A binder for this site had to solve a mixed chemical problem: covering oily and aromatic side chains while accommodating the hydroxyls and charges beside them, which give up favorable contact with water when buried. The target was an HTH hxlR-type domain-containing protein from Paucilactobacillus nenjiangensis, and the binder was an 86-residue minibinder.

Target sequence: MTVRDISFGSKVGLSILSDKWYMLVLQFLTEESKPLMAVRNAIRGISTFNLLIILSKLESMKLLSSEDYEYQLTSDGVKAQALISQIEQFGNQEVASLSDDF

Starting binder: MSELKELLKEFISDAKEYKGMSVSEKAELFTALVEEYLKEEGLDLEDLENSDDVVIFEVVKKVLNSDKKDEEFNEEFIDAVEEALN

In silico complex, binder last:
């Protein structure tokens, strides 16, 4: 069968990037645990309920883990965070190229 | 205490609209939110009992003492909390 759609791995990766809240949570967390209220205070513009939903979804993807509502990145979460940094670097390169447009 | 009330009103409003989570799970999150708030503020349940807002104390007490797997509790949880906070 010739695949006419993006791969499953690409779909999974893009689902993480389709919502800015996933990226903001992954950028804030580290491998040191952080209490729920610290995460809530760091990420503005999302309700506490929706933040809990985001945290739960990221844990189900195994990008973070939690115990007693304290959250930390897994090793896969650290890799996702590094990918986010590369996406930003790529975007910054594109913005710079476009400003030099002739 | 008014800060806790506003936090819980915001929570229940969003929880009511969200269909991707069981009422039992929402009740567990409500309980966790209350417990984390009290912990951060250095308070306990007795401090809520002494507050001017007896309604919030009774709602929190009912949810904290409930069996979150109880189907009867779950059927009324969202509406009961919403009515008590509004």
């Amino acid at each position: 069968m010739t695949v006419r759609d993006i791969s499953f791995g690409s779909k999974v990766g893009l689902s993480i990037l389709s919502d800015k809240w996933y990226m903001l949570v992954l950028q804030f967390l580290t491998e040191e645990s952080k209490p729920l209220m610290a995460v809530r205070n760091a990420i503005r513009g999302i309700s506490t309920f929706n933040l809990l939903i985001i945290l739960s979804k990221l844990e189900s993807m195994k990008l973070l883990s939690s115990e007693d509502y304290e959250y930390q990145l897994t090793s896969d979460g650290v890799k996702a965070q590094a990918l986010i940094s590369q996406i930003e670097q790529f975007g910054n390169q594109e913005v710079a190229s476009l400003s030099d447009d002739f | 205490m008014s800060e806790l009330k506003e936090l819980l009103k915001e929570f229940i409003s969003d929880a009511k609209e969200y269909k991707g989570m069981s009422v039992s799970e929402k009740a567990e999150l409500f309980t966790a939110l209350v417990e984390e708030y009290l912990k951060e503020e250095g308070l306990d349940l007795e401090d809520l009992e002494n507050s001017d807002d007896v309604v919030i104390f009774e709602v929190v007490k009912k949810v904290l003492n409930s069996d979150k797997k109880d189907e009867e509790f779950n059927e009324e949880f969202i509406d009961a909390v919403e009515e008590a906070l509004n």

All structures and effects on binding came from computational prediction and are presumably reasonable guesses, but none was measured.

At the start, the binder's first helix and the following loop lay against target residues R40, S47, T48, F49 and I53. Its second helix met target M37, T48, L52, Y69 and E70. Each step mutated the best design so far, called the parent, and was compared with it.

## Step 1: E17S

E17S, in the binder's first helix, weakened predicted binding. The glutamate had made no lasting contact with the target, yet with serine the binder could not be placed reliably. The contacts did not explain this, although serine's lower helix propensity may have contributed. The parent was kept.

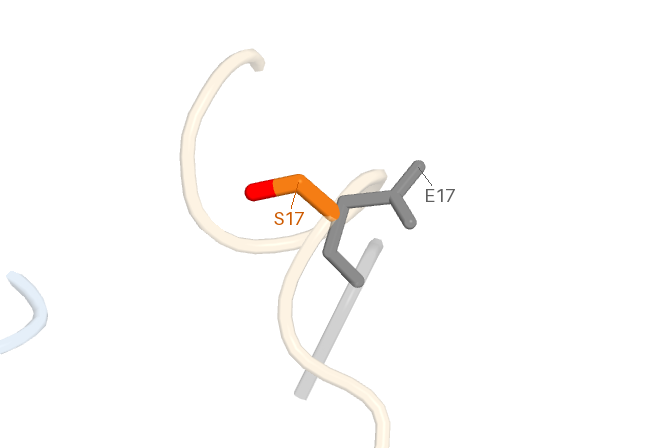
Close-up of E17S, with the old side chain gray and the new one orange; target residues, blue in the close-ups, are too distant to be drawn here. Throughout, dashed lines are the polar contacts of just the one model drawn; the description keeps to bonds found in a majority of the models.

## Step 2: L7F

With L7F, also in the first helix, predicted binding was weaker. The leucine had rested against target R40 and T48, whereas the variant had no dependable docked position. A rigid aromatic ring may have fitted poorly in the space that leucine occupied. The mutation was dropped.

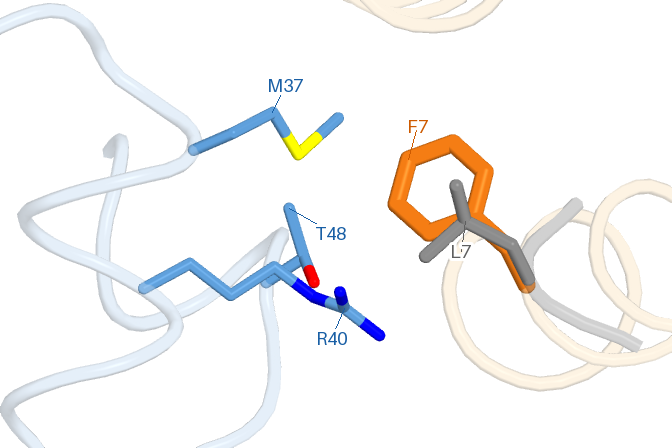
L7F near target M37, R40 and T48, with the variant laid onto the parent's pose.

## Step 3: Y37F

Y37F, in the second helix, left predicted binding essentially unchanged. Both rings only grazed target M37, so the tyrosine hydroxyl seemed to contribute little to the interface. The parent stayed in place.

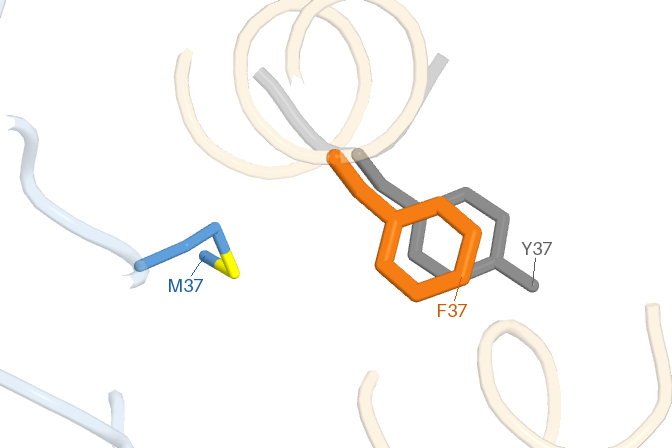
Y37F beside target M37.

## Step 4: E35K and E36S

E35K and E36S, neighbors in the second helix, together made predicted binding much stronger. Binder E35 had lacked a steady partner, while E36 had leaned on target Y69. Now K35 lay against Y69, and the small S36 sat against target L36. Binder K39 gained a salt bridge to target D68, though binder M21 lost contact with target F49.

Removing glutamates and adding a lysine plausibly suited the acidic target loop and strand carrying D68 and E70. Neither mutation was tested alone, so the credit belonged to the pair. This variant became the parent.

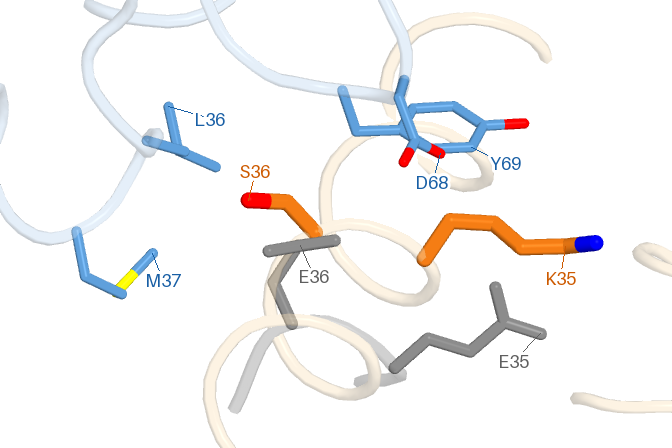
E35K and E36S with target L36, M37, D68 and Y69.

## Step 5: E40D

Shortening a second-helix side chain with E40D made no appreciable difference to predicted binding. The glutamate had touched target P35 and M37 and hydrogen-bonded to the backbone of target L36 and M37. Aspartate retained the charge but only the contact with M37, suggesting that those hydrogen bonds were dispensable. E40 was retained.

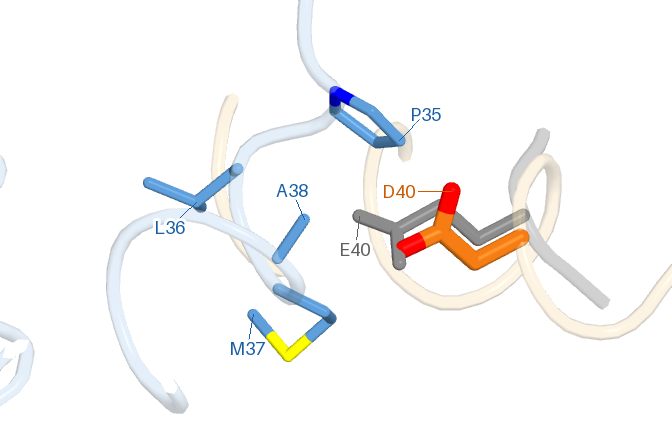
E40D with target P35, L36, M37 and A38.

## Step 6: F11L

Predicted binding became much weaker with F11L in the first helix. The phenylalanine had spanned target F49 and L52, but leucine reached only F49. Binder L29 picked up contact with F49, while binder D14 lost its hydrogen bond to target S47. Being hydrophobic was apparently not enough here, and the broad ring probably filled the space better. The parent was unchanged.

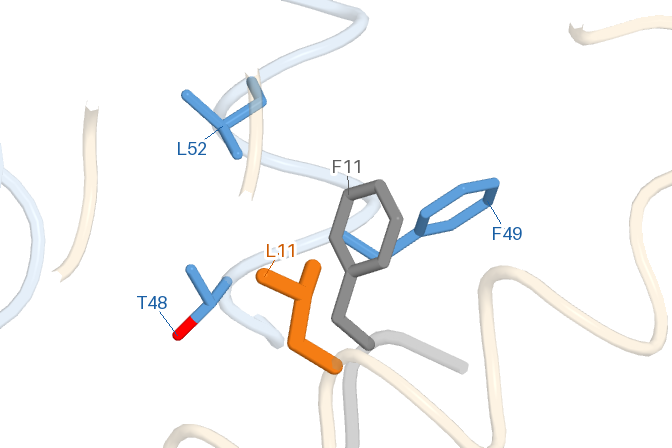
F11L with target T48, F49 and L52.

## Step 7: V60I

V60I, in the third helix, strengthened predicted binding. Neither residue made steady contact with the target, so the interface offered no direct explanation. The extra carbon may have improved the binder's internal packing and supported the helices facing the target. I60 was carried forward.

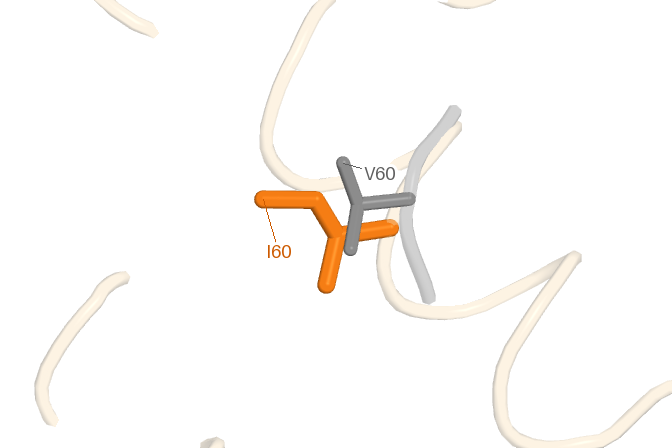
V60I, with no target residue close enough to be drawn.

## Step 8: A15S and E40R

Combining A15S in the first helix with E40R in the second gave far weaker predicted binding. Binder A15 had touched target F49, and binder E40 had met target P35, L36 and M37. The variant's placement was too uncertain to read new contacts. Serine put a polar group where a methyl had met an aromatic ring, and arginine reversed a charge near the target's own R40. Either could have been responsible, and both were discarded.

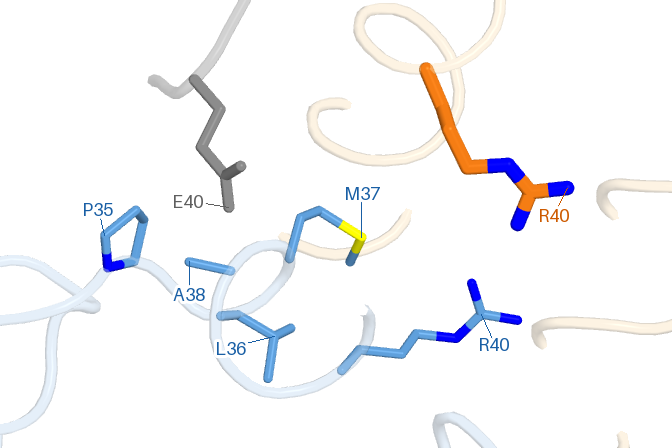
E40R with target P35, L36, M37, A38 and R40, with the variant laid onto the parent's pose.

## Step 9: D53I

D53I, in a binder loop, sharply weakened predicted binding. Neither side chain engaged the target consistently, leaving the result unexplained by contacts. Aspartates often stabilize turns and the starts of helices through hydrogen bonds that isoleucine cannot make, so the binder's own shape may have suffered. D53 stayed.

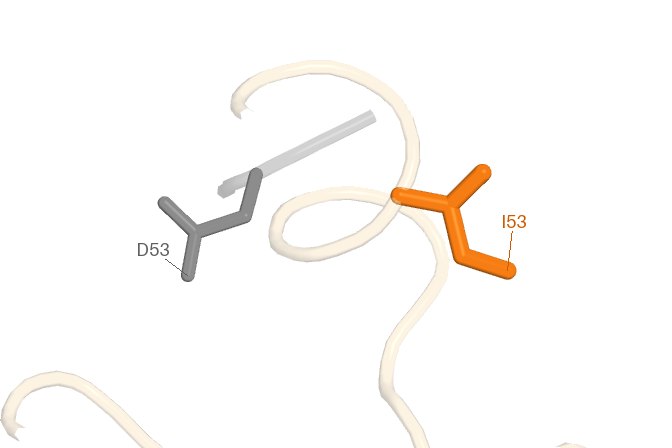
D53I, with the old binder laid onto the new pose and no target residue near enough to be drawn.

## Step 10: L29M and E40L

The second-helix pair L29M and E40L left predicted binding much weaker. Methionine preserved the contacts of binder L29 with target L52 and I53 and added F49. Leucine at binder position 40 touched only target M37 and could not make the glutamate's hydrogen bonds. Binder S36 gained a hydrogen bond to the M37 backbone, but binder K39 lost its close packing with target D68 and E70 and its hydrogen bond to the D68 backbone.

Since E40D had shed the same hydrogen bonds harmlessly, the lost charge or the methionine seemed likelier causes. The pair was not kept.

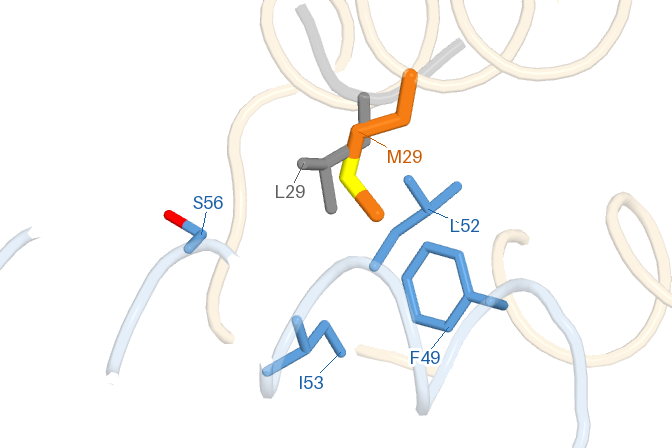
L29M with target F49, L52, I53 and S56.

## Step 11: F11V and L29V

When F11V and L29V were introduced together, predicted binding was far weaker. Binder F11 had covered target F49 and L52, and binder L29, from the second helix, had covered L52 and I53. The variant yielded no trustworthy arrangement. The valines probably left this hydrophobic patch underfilled, and they also favor helices less, though their separate effects were unknown. The parent remained.

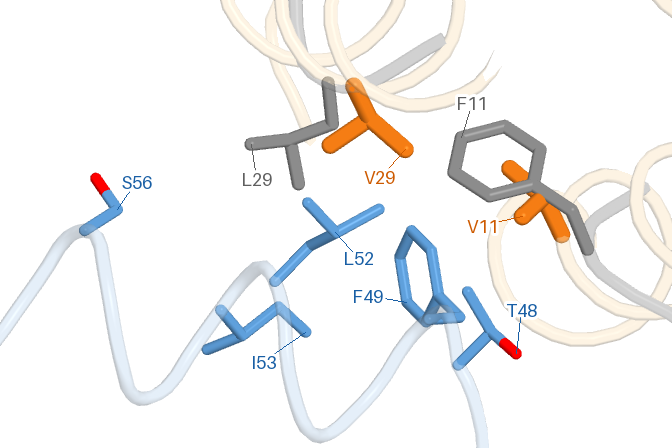
F11V and L29V with target T48, F49, L52, I53 and S56, with the variant laid onto the parent's pose.

## Step 12: F11Y

F11Y resulted in weaker predicted binding. Like phenylalanine, tyrosine lay against target F49 and L52. Elsewhere, binder S36 gained a hydrogen bond to the target L36 backbone, and binder E40 lost one to the M37 backbone. Keeping the ring may explain why the loss was milder than with leucine, while the added hydroxyl was probably unwelcome in oily surroundings. F11 was retained.

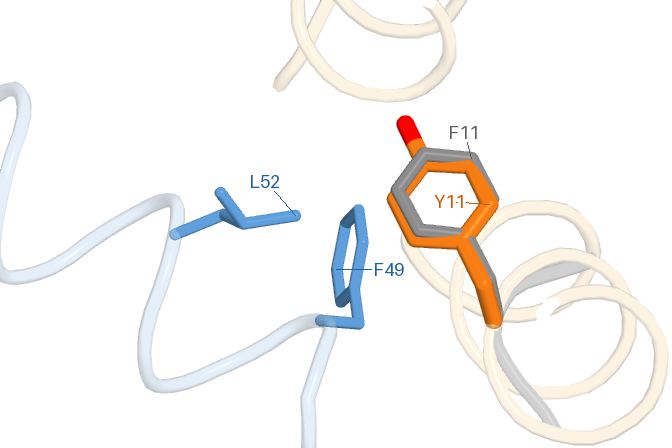
F11Y with target F49 and L52.

## Step 13: D14F

After D14F in the first helix, predicted binding was much weaker. The aspartate had hydrogen-bonded to target S47 while touching F49, and the variant could not be docked with any certainty. Phenylalanine removed the hydrogen-bond acceptor and added bulk, either of which might have disturbed this polar edge of the patch. The mutation was set aside.

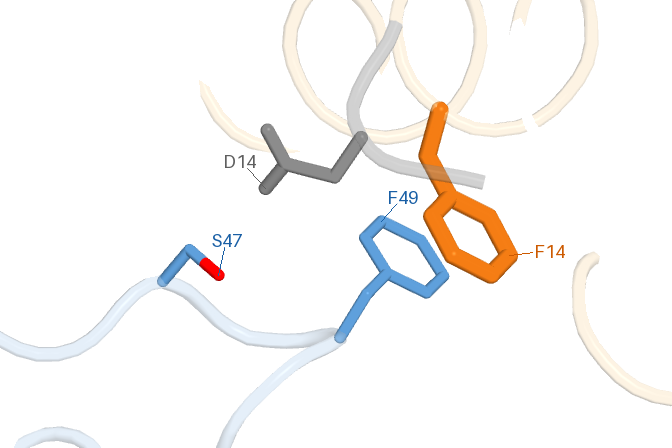
D14F with target S47 and F49.

## Step 14: K39E and E40R

Reversing adjacent second-helix charges with K39E and E40R greatly weakened predicted binding. Binder K39 had formed salt bridges with target D68 and E70, whereas the new glutamate brought a like charge close to E70. The arginine kept only the contact with target M37. Binder L33 and S36 gained contacts with target L36 and M37, respectively, but binder L7 left M37 and binder E10 lost a salt bridge to target R40.

Repulsion was a plausible cause, although E40R had also been present in the loss at step 8 and could have contributed. Neither mutation was kept.

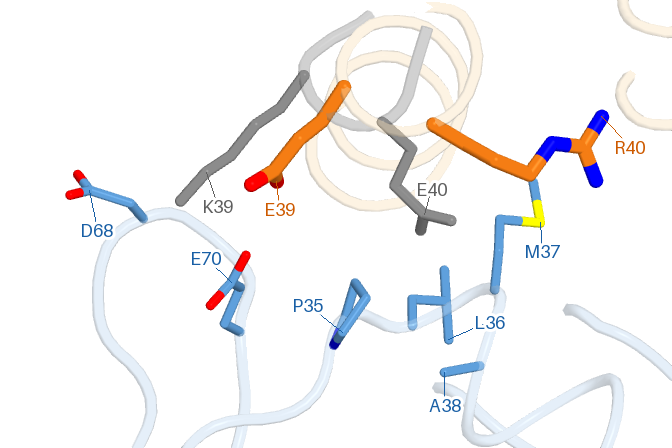
K39E and E40R with target P35, L36, M37, A38, D68 and E70.

## Step 15: A32V

With A32V in the second helix, predicted binding grew stronger. The alanine had touched target Y69, while valine met target L52 instead. Binder K39 no longer lay snugly against target E70, although their salt bridge survived. The added methyl groups probably extended the hydrophobic cover that binder F11 and L29 gave L52. This design became the parent.

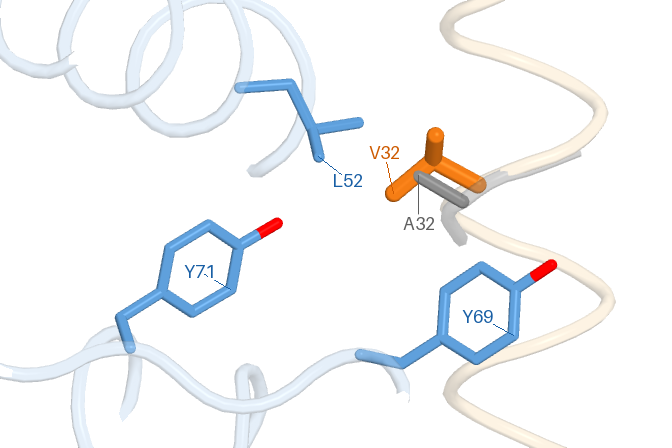
A32V with target L52, Y69 and Y71.

## Step 16: A15L

A15L, in the first helix, made predicted binding weaker. Leucine touched target F49 just as alanine had, and binder V32 gained contact with target Y69. However, binder D14 lost its hydrogen bond to target S47, and binder K26 came away from F49. The larger side chain may have pushed its neighbors out of position. A15 stayed.

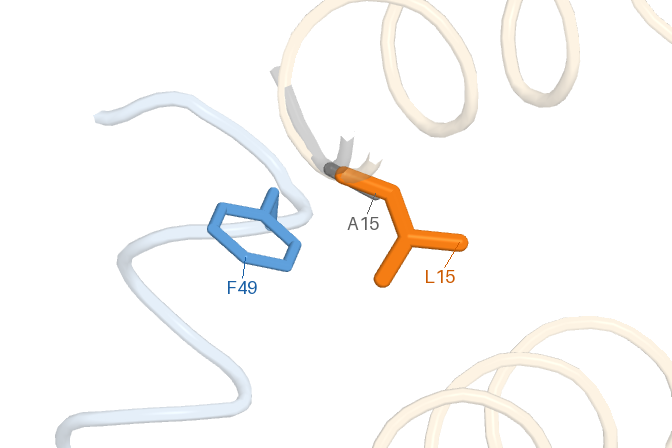
A15L beside target F49.

## Step 17: F11R

F11R produced far weaker predicted binding. The ring's contacts with target F49 and L52 gave way to a complex with no reliable geometry. Placing a charge among hydrophobic side chains was probably costly, consistent with the other substitutions here, which had all favored phenylalanine. The parent was kept.

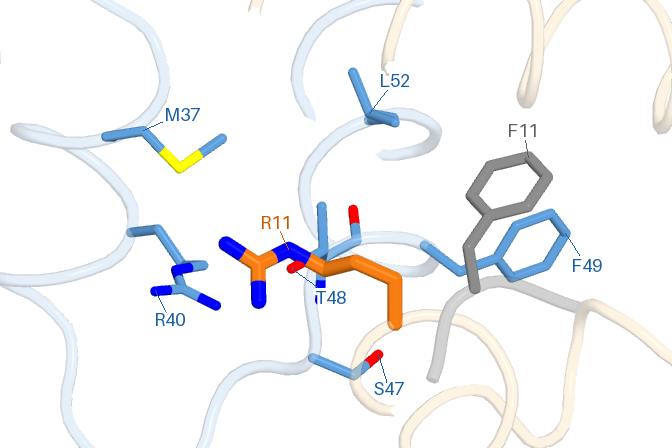
F11R with target M37, R40, S47, T48, F49 and L52, with the variant laid onto the parent's pose.

## Step 18: D14E

Predicted binding was about the same with D14E. Glutamate preserved both the hydrogen bond to target S47 and the contact with F49, although binder K26 lost touch with F49. Set beside D14F, this suggested that a carboxylate suited the position and that its exact reach mattered less. D14 remained in the parent.

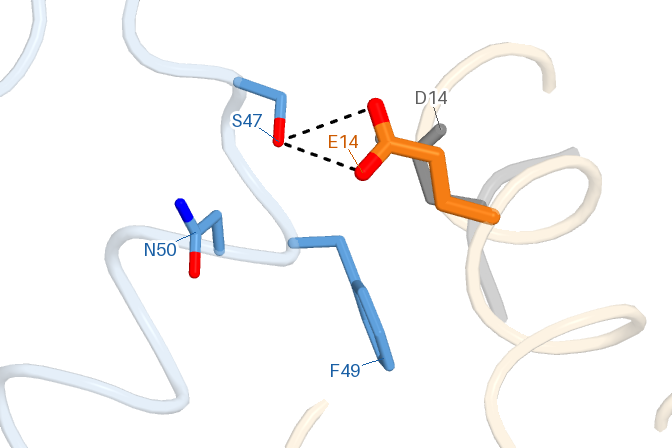
D14E with target S47, F49 and N50.

## Step 19: S36Y

S36Y, in the second helix, led to much weaker predicted binding. Serine had touched only target L36, while tyrosine reached P35, L36, M37 and Y69 and hydrogen-bonded to the M37 backbone. Meanwhile, binder E10 lost its contact with target S47 and its hydrogen bond to the T48 backbone. Binder K39 lost its salt bridge to target D68, and binder E40 came close to the like-charged target E70. The bulky ring seemed to gain local contacts by shifting the rest of the interface, and it was not kept.

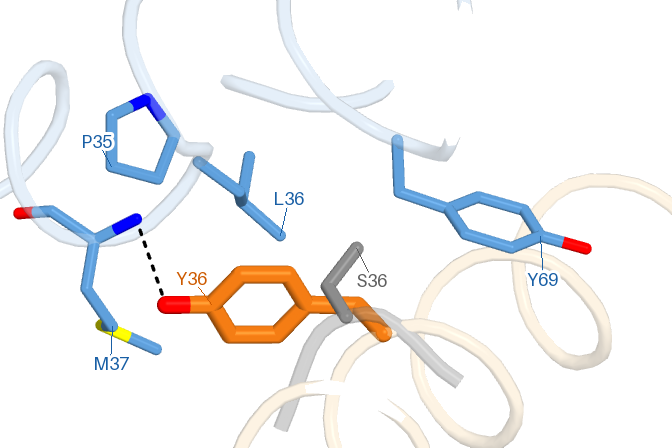
S36Y with target P35, L36, M37 and Y69.

## The final design and what the target wants

The best design came from step 15 and carried A32V, E35K, E36S and V60I. Its predicted binding was much stronger than the starting binder's, and its interface was modelled with confidence.

Final binder: MSELKELLKEFISDAKEYKGMSVSEKAELFTVLVKSYLKEEGLDLEDLENSDDVVIFEVIKKVLNSDKKDEEFNEEFIDAVEEALN

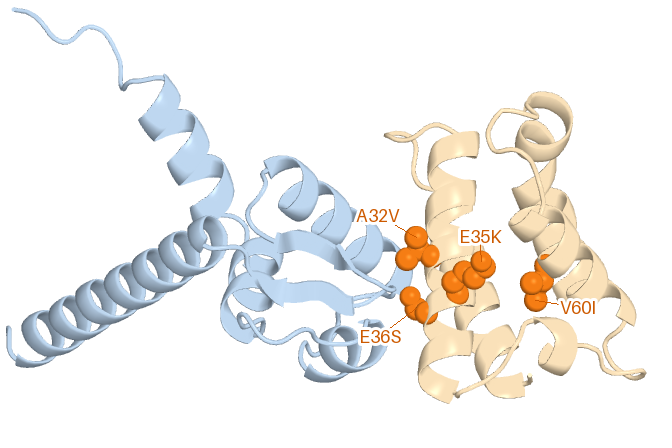
The whole final complex, with the target pale blue, the binder pale orange and the side chains that differ from the start as orange spheres.

The predictions favored closely fitted hydrophobic cover over target F49, L52 and I53. Binder position 11 did best with phenylalanine, position 15 with alanine rather than leucine, and position 32 with valine rather than alanine. Binder L29, Y18, M21 and K26 completed the cover, though none was tested alone. Near target M37, binder position 7 preferred leucine to phenylalanine.

Around that patch, the predictions favored complementary polar groups: aspartate or glutamate at binder position 14 for target S47, with binder E10 bonding to target T48. Binder K35 against target Y69 and a small S36 against target L36 were favored as a pair, alongside binder K39 facing target D68 and E70. Either acid served at binder position 40, while arginine and leucine appeared there only in weaker double mutants.

The changes to avoid, by these predictions, were shrinking F11 or making it polar, putting bulky side chains at binder positions 14, 15 or 36, and reversing the charges at 39 and 40 together. Away from the interface, the predictions favored keeping binder E17 and D53 and using isoleucine at position 60.